# Minibinder variants against Immunity protein 22

A tyrosine on a loop of Immunity protein 22, from Actinomycetes, offers a binder both a ring to pack against and a backbone to hydrogen-bond with. A 71-residue minibinder meets it and the neighboring aromatic and acidic residues mainly through β-strands. All structures and binding effects described here are predicted by computation, and none is measured.

Target sequence: MEISQLDRALDDIFDQAVLYHAYTDYMRDYEVIVYATADPSTGIQPADLRYLFECCVVAEATTALSPDTWRESLDEGLTDPEIGPDLDGYVWAVRWQSLYPGAHRIADSRRAQEWAERVGIDFHEVRIEMNGHNLTLVFSDLEVTRLPVGYAPFRVTEGE

Starting binder sequence: GKILIVRFRFKGKDYVIRALQDDKEATQEIEKISENEVAFISVNPKGIVRVKVYNKKERTPEYVLPKVREE

The predicted pose of the binder on its target:
């Protein structure tokens, strides 16, 4: 995938929903499962998309929530519809995290350059900022594939 | 940065929101729709705009397609 294609793929999922993220394929690749709505301005049909970050050598995940908001996310208050924007702007459901402020490629990544020099293939670094987690990934290539909408056996809260 | 005029319809009512397209950071405007519903209008530095309406009684937001113009 060319750099401009990578940048466009990251922009396409701005403020869409993240359903799942983890290492996969013998823990070599890192996947992010995204629900993308039908928005004609993006050209993306409604679908669950698999963003597969191939040959992922760094995956760093941290909590993006304040301690107070994180505490509320654990309590039965997650199901309380009265929790409003005063908790960092979202009332979240367990299965729905937004890609806001969004994802971008890190230009001139030193880590990606060092990995590329040592291994002899291209590497890129991306930052993926969500309302619940922040991810930093260092990887060789991105593959985006469509999954059937609602096909998500990895969800634990599906069907409530 | 620029000011965008974001227009959307939700449940038969029209909304017009001024949103900021910042050169470096994503921005978000919050608009109360009703006692149970809040709209989030998100704009990234490239001018991509998303509108979501959360409802207290639903676990997932409703995405709404806006019309957008530069002020």
């Amino acid at each position: 995938m060319e750099i401009s294609q990578l940048d466009r793929a990251l922009d396409d999922i701005f403020d869409q929903a993240v359903l799942y993220h983890a290492y996969t394929d013998y823990m070599r690749d890192y996947e992010v499962i995204v629900y993308a709505t039908a928005d004609p301005s993006t050209g993306i049909q409604p679908a669950d998309l698999r963003y597969l970050f191939e040959c992922c050598v760094v995956a760093e995940a941290t909590t993006a929530l304040s301690p107070d908001t994180w505490r509320e996310s654990l309590d039965e208050g997650l199901t309380d519809p009265e929790i409003g924007p005063d908790l960092d702007g979202y009332v979240w459901a367990v299965r729905w995290q937004s890609l806001y402020p969004g994802a971008h490629r890190i230009a001139d990544s030193r880590r990606a350059q060092e990995w590329a020099e040592r291994v002899g293939i291209d590497f890129h670094e991306v930052r993926i900022e969500m309302n619940g987690h922040n991810l930093t990934l260092v990887f060789s290539d991105l593959e985006v594939t469509r999954l059937p909408v609602g096909y998500a056996p990895f969800r634990v809260t599906e069907g409530e | 940065g620029k000011i965008l005029i974001v227009r959307f319809r939700f449940k038969g009512k029209d909304y017009v929101i001024r949103a900021l397209q910042d050169d470096k950071e994503a921005t978000q405007e919050i608009e109360k729709i009703s006692e149970n519903e809040v709209a989030f209008i998100s704009v990234n530095p490239k001018g991509i705009v998303r509108v979501k309406v959360y409802n207290k009684k639903e676990r997932t937001p409703e995405y709404v397609l806006p019309k957008v113009r530069e002020e």

Each variant is built on and compared with the incumbent, the best design so far. Changes are always to the binder, and target residues are identified as such.

1. Gln28→Asp and Lys52→Phe alter strands 3 and 5. Gln28 lies against target Tyr100 and shares a backbone hydrogen bond with it, while Lys52 forms a salt bridge with target Asp15 and hydrogen-bonds to target Ser98. Predicted affinity is far lower, and the starting design stays. No reliable complex emerges, but removing a positive charge and adding a negative one probably suits this acidic surface poorly.

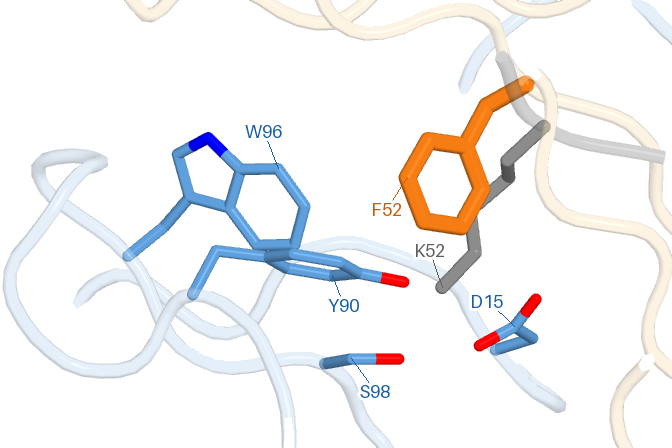
Lys52→Phe, with the old side chain gray, the new one orange, and target Asp15, Tyr90, Trp96 and Ser98 blue. The close-ups each come from a single predicted structure, whose polar contacts are dashed; the text follows the consensus of the predictions, so the two can differ.

2. Val38→Tyr and Phe40→Ile replace strand 4 residues that have no consistent contact with the target. Predicted affinity increases, and both changes are carried forward. Tyr38 reaches target Pro81 and Glu82, Ile40 rests on target Tyr90, and binder Ile30, Tyr54 and Tyr63 also gain contacts. Moving the aromatic bulk along the strand seems to fit this target loop better, though neither change is tested alone.

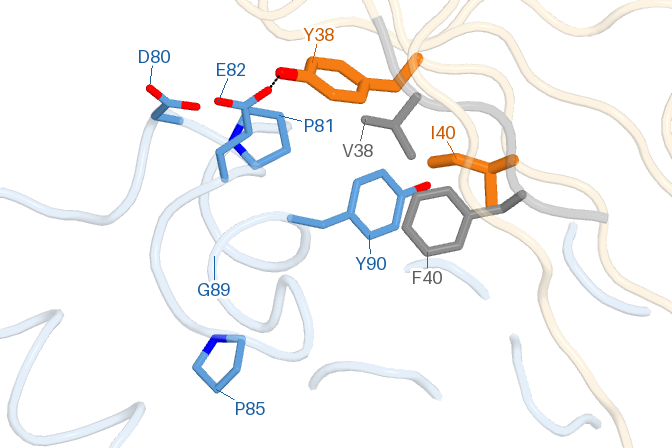
Val38→Tyr and Phe40→Ile near target Pro81, Glu82 and Tyr90.

3. Glu29→Thr accompanies Pro61→Ile. Glu29 has no lasting target partner, while Pro61, in strand 6, sits against target Val94 and Trp96. With higher predicted affinity, this variant becomes the incumbent. Ile61 keeps those contacts and adds target Trp92, while Thr29 remains unengaged. Fuller hydrophobic packing may contribute, as may the preference of both β-branched residues for strands.

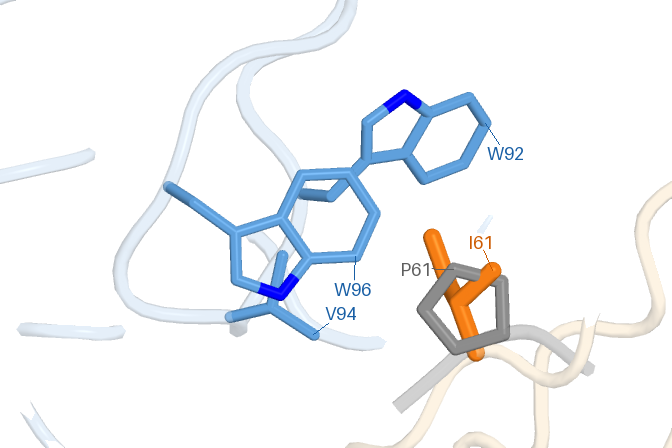
Pro61→Ile beside target Trp92, Val94 and Trp96.

4. This variant combines Ser42→Thr, Val43→Asn and Ile61→Glu. In strand 4, Ser42 nestles among target Phe14, Asp15 and Tyr100, hydrogen-bonding to the aspartate, and Val43 grazes target Phe14. Ile61 covers target Trp92, Val94 and Trp96. Predicted affinity decreases sharply. The binder cannot be placed with confidence, but putting a carboxylate against that hydrophobic patch is one plausible cost.

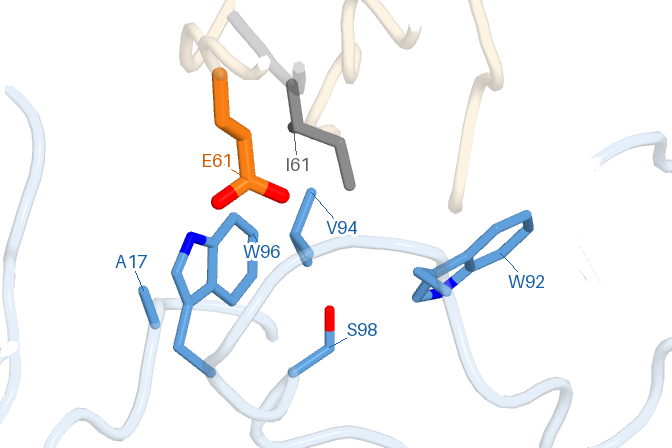
Ile61→Glu, laid onto the earlier design's pose, near target Trp92, Val94 and Trp96.

5. Tyr38→Leu and Ile40→Phe revisit strand 4. In the incumbent, Tyr38 touches target Pro81 and hydrogen-bonds to target Glu82, and Ile40 meets target Trp92. Predicted affinity is lower, so neither change is kept. Leu38 only brushes target Leu87, while Phe40 contacts target Tyr90. The loss of the tyrosine's reach and hydroxyl may be responsible, although the returning phenylalanine could also matter.

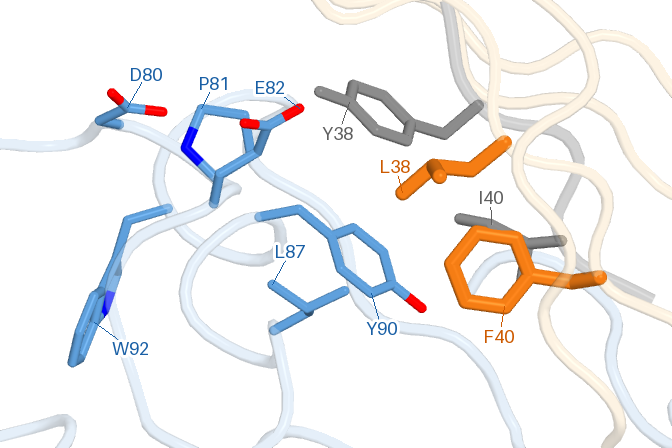
Tyr38→Leu and Ile40→Phe with target Pro81, Glu82, Leu87, Tyr90 and Trp92.

6. Gln28→Lys changes a partner of target Tyr100, and Lys52→Glu reverses the charge facing target Asp15 and Ser98. The result is a large decrease in predicted affinity. Lys28 preserves the old contacts and adds a hydrogen bond to target Tyr90, but Glu52 sits close to target Asp15. Repulsion in place of a salt bridge is the likelier cause.

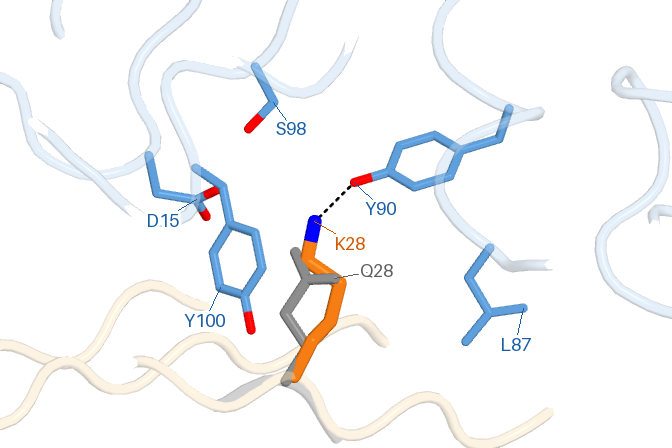
Gln28→Lys among target Asp15, Tyr90, Ser98 and Tyr100.

7. Asn44→Ser is paired with Tyr54→Phe. Asn44, in strand 4, leans on target Phe14. Tyr54, in strand 5, contacts target Thr79, Pro81 and Trp92 and hydrogen-bonds to the threonine's backbone. Predicted affinity is about the same, and the incumbent stays. Ser44 still meets target Phe14, while Phe54 lies against target Pro81, Tyr90, Ala93 and Val94. This packing may offset the missing hydrogen bond.

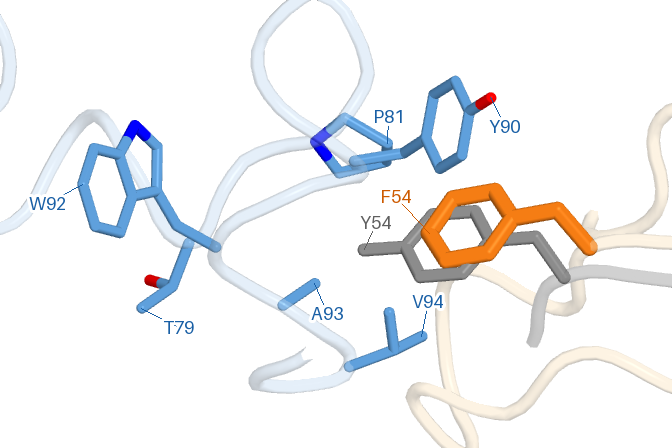
Tyr54→Phe with target Thr79, Pro81, Tyr90, Ala93 and Val94.

8. Ala26→Arg, Asn44→Met and Ile48→Ala all alter residues touching target Phe14. Ala26, in a loop, also contacts target Tyr100 and Pro101, and Ile48, in strand 5, contacts target Asp11. Predicted affinity is much lower, with no dependable bound structure. Crowding at positions 26 and 44 or lost packing at 48 could each disturb the fit around the phenylalanine.

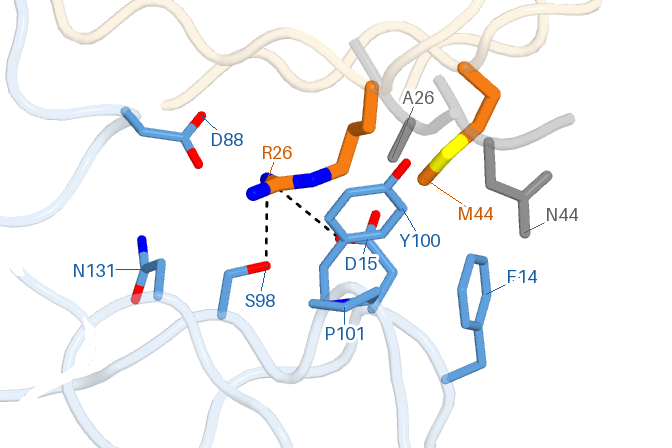
Ala26→Arg and Asn44→Met around target Phe14, Tyr100 and Pro101.

9. Ala26→Phe and Ser42→Val enlarge small residues that both lie against target Phe14 and Tyr100. Predicted affinity decreases greatly, and the binder's placement is uncertain. Valine cannot reproduce the serine's hydrogen bond to target Asp15, and a phenyl ring may be too large for the space that alanine occupies.

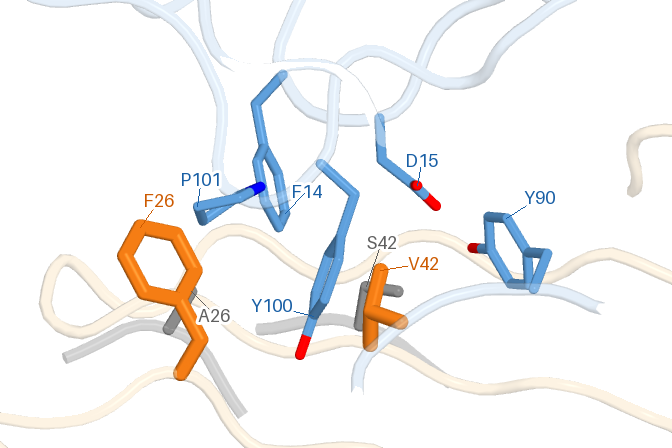
Ser42→Val and Ala26→Phe near target Phe14, Asp15 and Tyr100.

10. Ser42→Lys and Arg50→Met change neighbors of target Phe14 and Asp15. Arg50, in strand 5, also hydrogen-bonds to the target backbone at Asp12 and Phe14 and pairs with target Asp39. This variant has far lower predicted affinity. Lys42 gains a salt bridge to target Asp15 and hydrogen bonds to target Tyr90 and Ser98, whereas Met50 retains only packing. Losing the arginine's polar interactions, or accommodating the long lysine, apparently outweighs those gains.

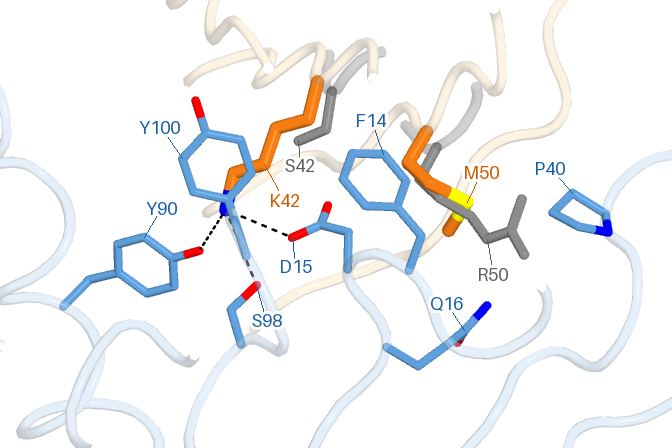
Ser42→Lys and Arg50→Met with target Phe14, Asp15, Tyr90 and Ser98.

11. Lys52→Ala and Arg59→Ala shorten basic side chains. Lys52 engages target Asp15 and Ser98, while Arg59, in strand 6, pairs with target Glu76 and touches target Thr79 and Ala93. Predicted affinity decreases steeply. Ala52 makes no persistent contact, and Ala59 keeps only target Ala93. The lost salt bridges are a likely reason, consistent with the earlier replacements of Lys52.

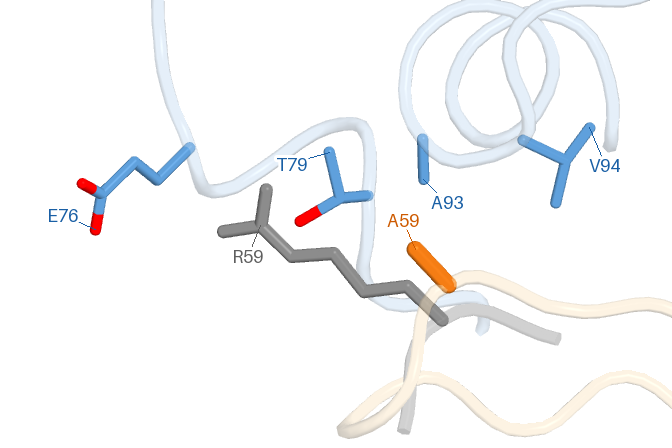
Arg59→Ala beside target Glu76, Thr79 and Ala93.

12. Gln21→Ala alters a strand 2 residue without a regular target partner, and Ala26→Ser adds a hydroxyl beside target Phe14, Tyr100 and Pro101. Predicted affinity is essentially unchanged, and neither is adopted. Ala21 remains unengaged. Ser26 loses contact with target Phe14 but hydrogen-bonds to the backbone of target Pro101, suggesting that serine is small enough to fit.

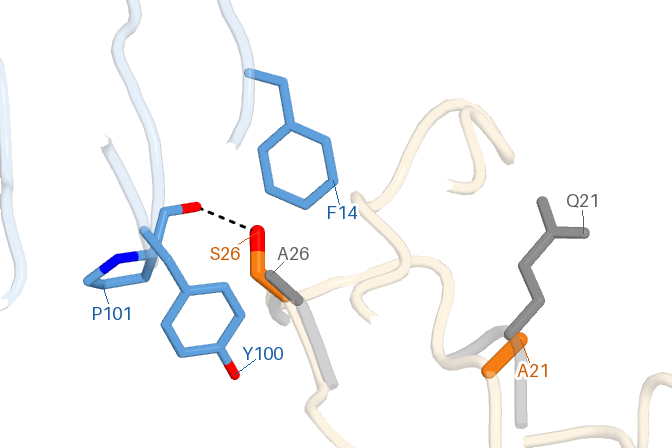
Ala26→Ser and Gln21→Ala, with target Phe14, Tyr100 and Pro101.

13. Gln28→Arg comes with Arg59→Lys. Gln28 rests on target Tyr100, and Arg59 reaches target Glu76, Thr79 and Ala93. Predicted affinity holds roughly steady, leaving the incumbent in place. Arg28 adds salt bridges to target Asp15 and Asp88 and a hydrogen bond to target Ser98, while Lys59 touches only target Ala93. Gains and losses may cancel, or these particular interactions may be worth little.

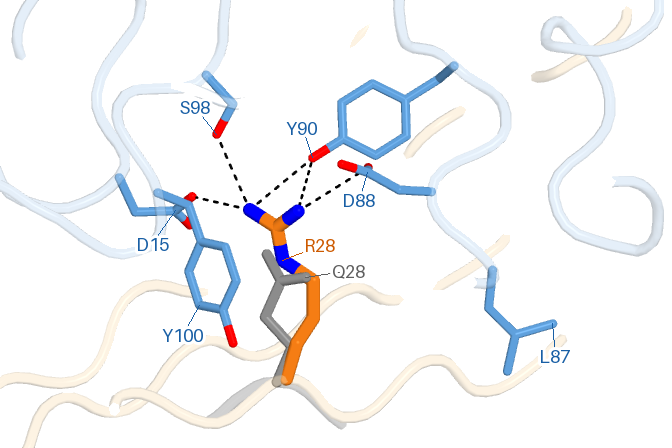
Gln28→Arg among target Asp15, Asp88, Ser98 and Tyr100.

14. Asn44→Trp changes a contact with target Phe14, and Tyr54→His changes the ring lying against target Thr79, Pro81 and Trp92. Predicted affinity is far lower, and no trustworthy arrangement of the chains is found. Since serine and phenylalanine are tolerated at these positions, tryptophan may be too bulky, or histidine too small and polar.

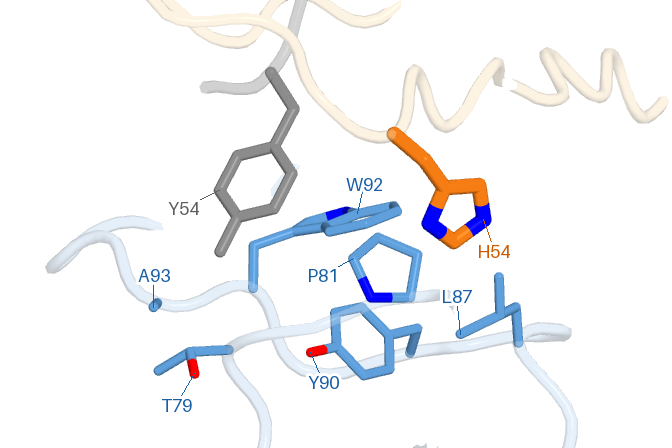
Tyr54→His, laid onto the earlier design's pose, near target Thr79, Pro81 and Trp92.

15. Ala26→Leu, Ser42→Tyr and Arg50→Asn surround target Phe14. Ala26 and Ser42 also touch target Tyr100, and Arg50 bonds to the target's backbone and its Asp39. A large decrease in predicted affinity follows, with the binding geometry unresolved. The larger side chains probably crowd the site, and asparagine lacks arginine's charge and reach.

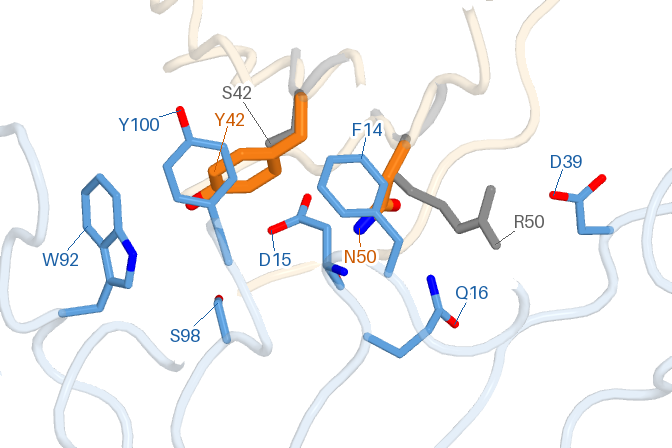
Arg50→Asn and Ser42→Tyr, laid onto the earlier design's pose, with target Phe14, Asp15, Asp39 and Tyr100.

16. Ala26→Ser and Arg59→Lys now appear together. Ala26 contacts target Phe14, Tyr100 and Pro101, and Arg59 contacts target Glu76, Thr79 and Ala93. Predicted affinity is similar, and the incumbent remains. Ser26 keeps its neighbors and hydrogen-bonds to the backbone of target Pro101, while Lys59 retains only target Ala93. Taken with variants 12 and 13, this suggests that both changes are nearly neutral.

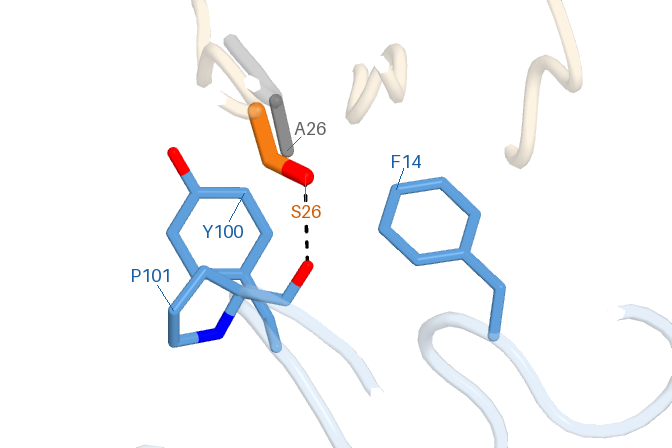
Ala26→Ser beside target Phe14, Tyr100 and Pro101.

17. Lys46→His replaces a loop residue salt-bridged to target Asp11, and Tyr54→Thr replaces the ring touching target Thr79, Pro81 and Trp92. Predicted affinity is much lower. Without a credible complex the new contacts are unknown, but a mostly neutral histidine would probably weaken the charge pairing, and threonine would cover less of the target loop.

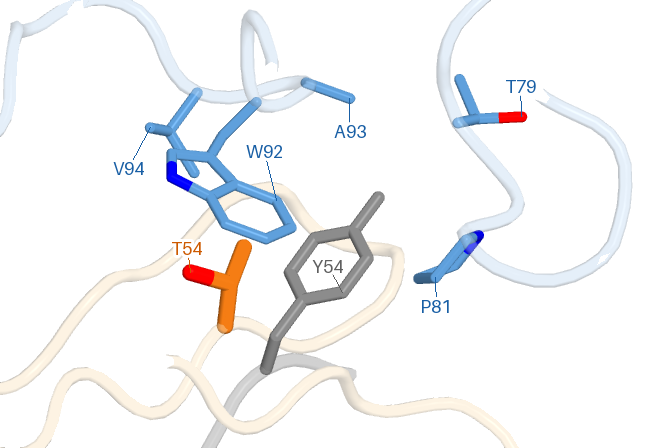
Tyr54→Thr, laid onto the earlier design's pose, with target Thr79, Pro81 and Trp92.

18. Val43→Ile, Tyr63→Phe and Leu65→Pro are made together. Val43 skims target Phe14, and Leu65, in a loop, meets target Pro40. Tyr63, in strand 6, touches target Thr37 and Trp96 and hydrogen-bonds to the backbone of target Ala17. Predicted affinity increases, and all three are kept. Phe63 gives up the hydrogen bond but extends its packing to target Gln16, Ala17 and Tyr35, while Ile43 and Pro65 keep their predecessors' contacts. The ring's broader fit may explain the gain, though no change is isolated.

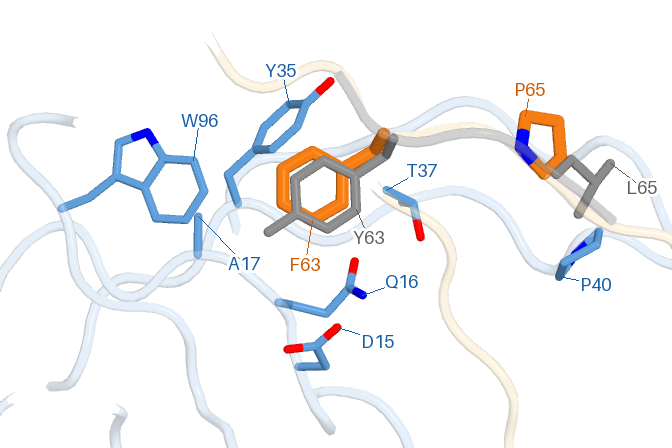
Tyr63→Phe and Leu65→Pro with target Gln16, Ala17, Tyr35, Thr37, Pro40 and Trp96.

Variant 18 is the best design overall, with far higher predicted affinity than the start. It carries Glu29→Thr, Val38→Tyr, Phe40→Ile, Val43→Ile, Pro61→Ile, Tyr63→Phe and Leu65→Pro.

Final binder sequence: GKILIVRFRFKGKDYVIRALQDDKEATQTIEKISENEYAIISINPKGIVRVKVYNKKERTIEFVPPKVREE

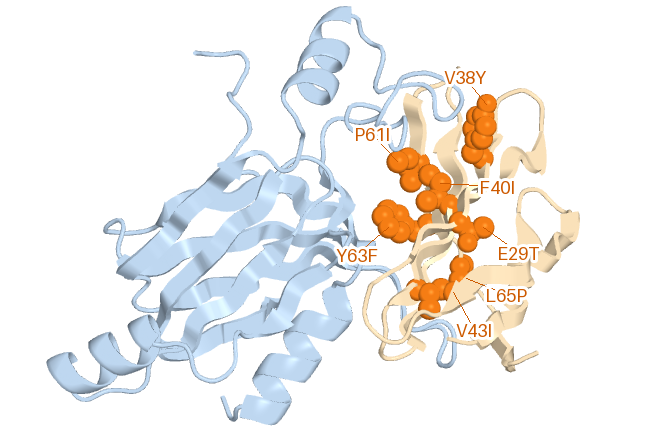
The final complex, with the target pale blue, the binder pale orange and side chains that differ from the start as orange spheres.

The predictions favor a binder whose residues 26 to 28 make backbone hydrogen bonds to target Tyr100, with compact side chains around target Phe14: alanine or serine at 26, serine at 42, and asparagine or serine at 44, alongside Ile48. They also favor Lys46, Arg50 and Lys52 facing the target's acidic stretch from Asp11 to Asp15. Binder positions 28 and 59 appear to allow some choice among long polar or basic residues.

Elsewhere, the predictions favor aromatic and branched side chains: Tyr38 and a tyrosine or phenylalanine at 54 against target Pro81, Ile40 against target Tyr90, and Ile61 and Phe63 around target Trp96. Because changes come in groups, these individual preferences are inferences. On that evidence, a design should avoid bulk at 26, 42 and 44, loss of positive charge at 46, 50 and 52, smaller polar residues at 54, and acidic side chains facing target Asp15 or the hydrophobic patch around target Trp96.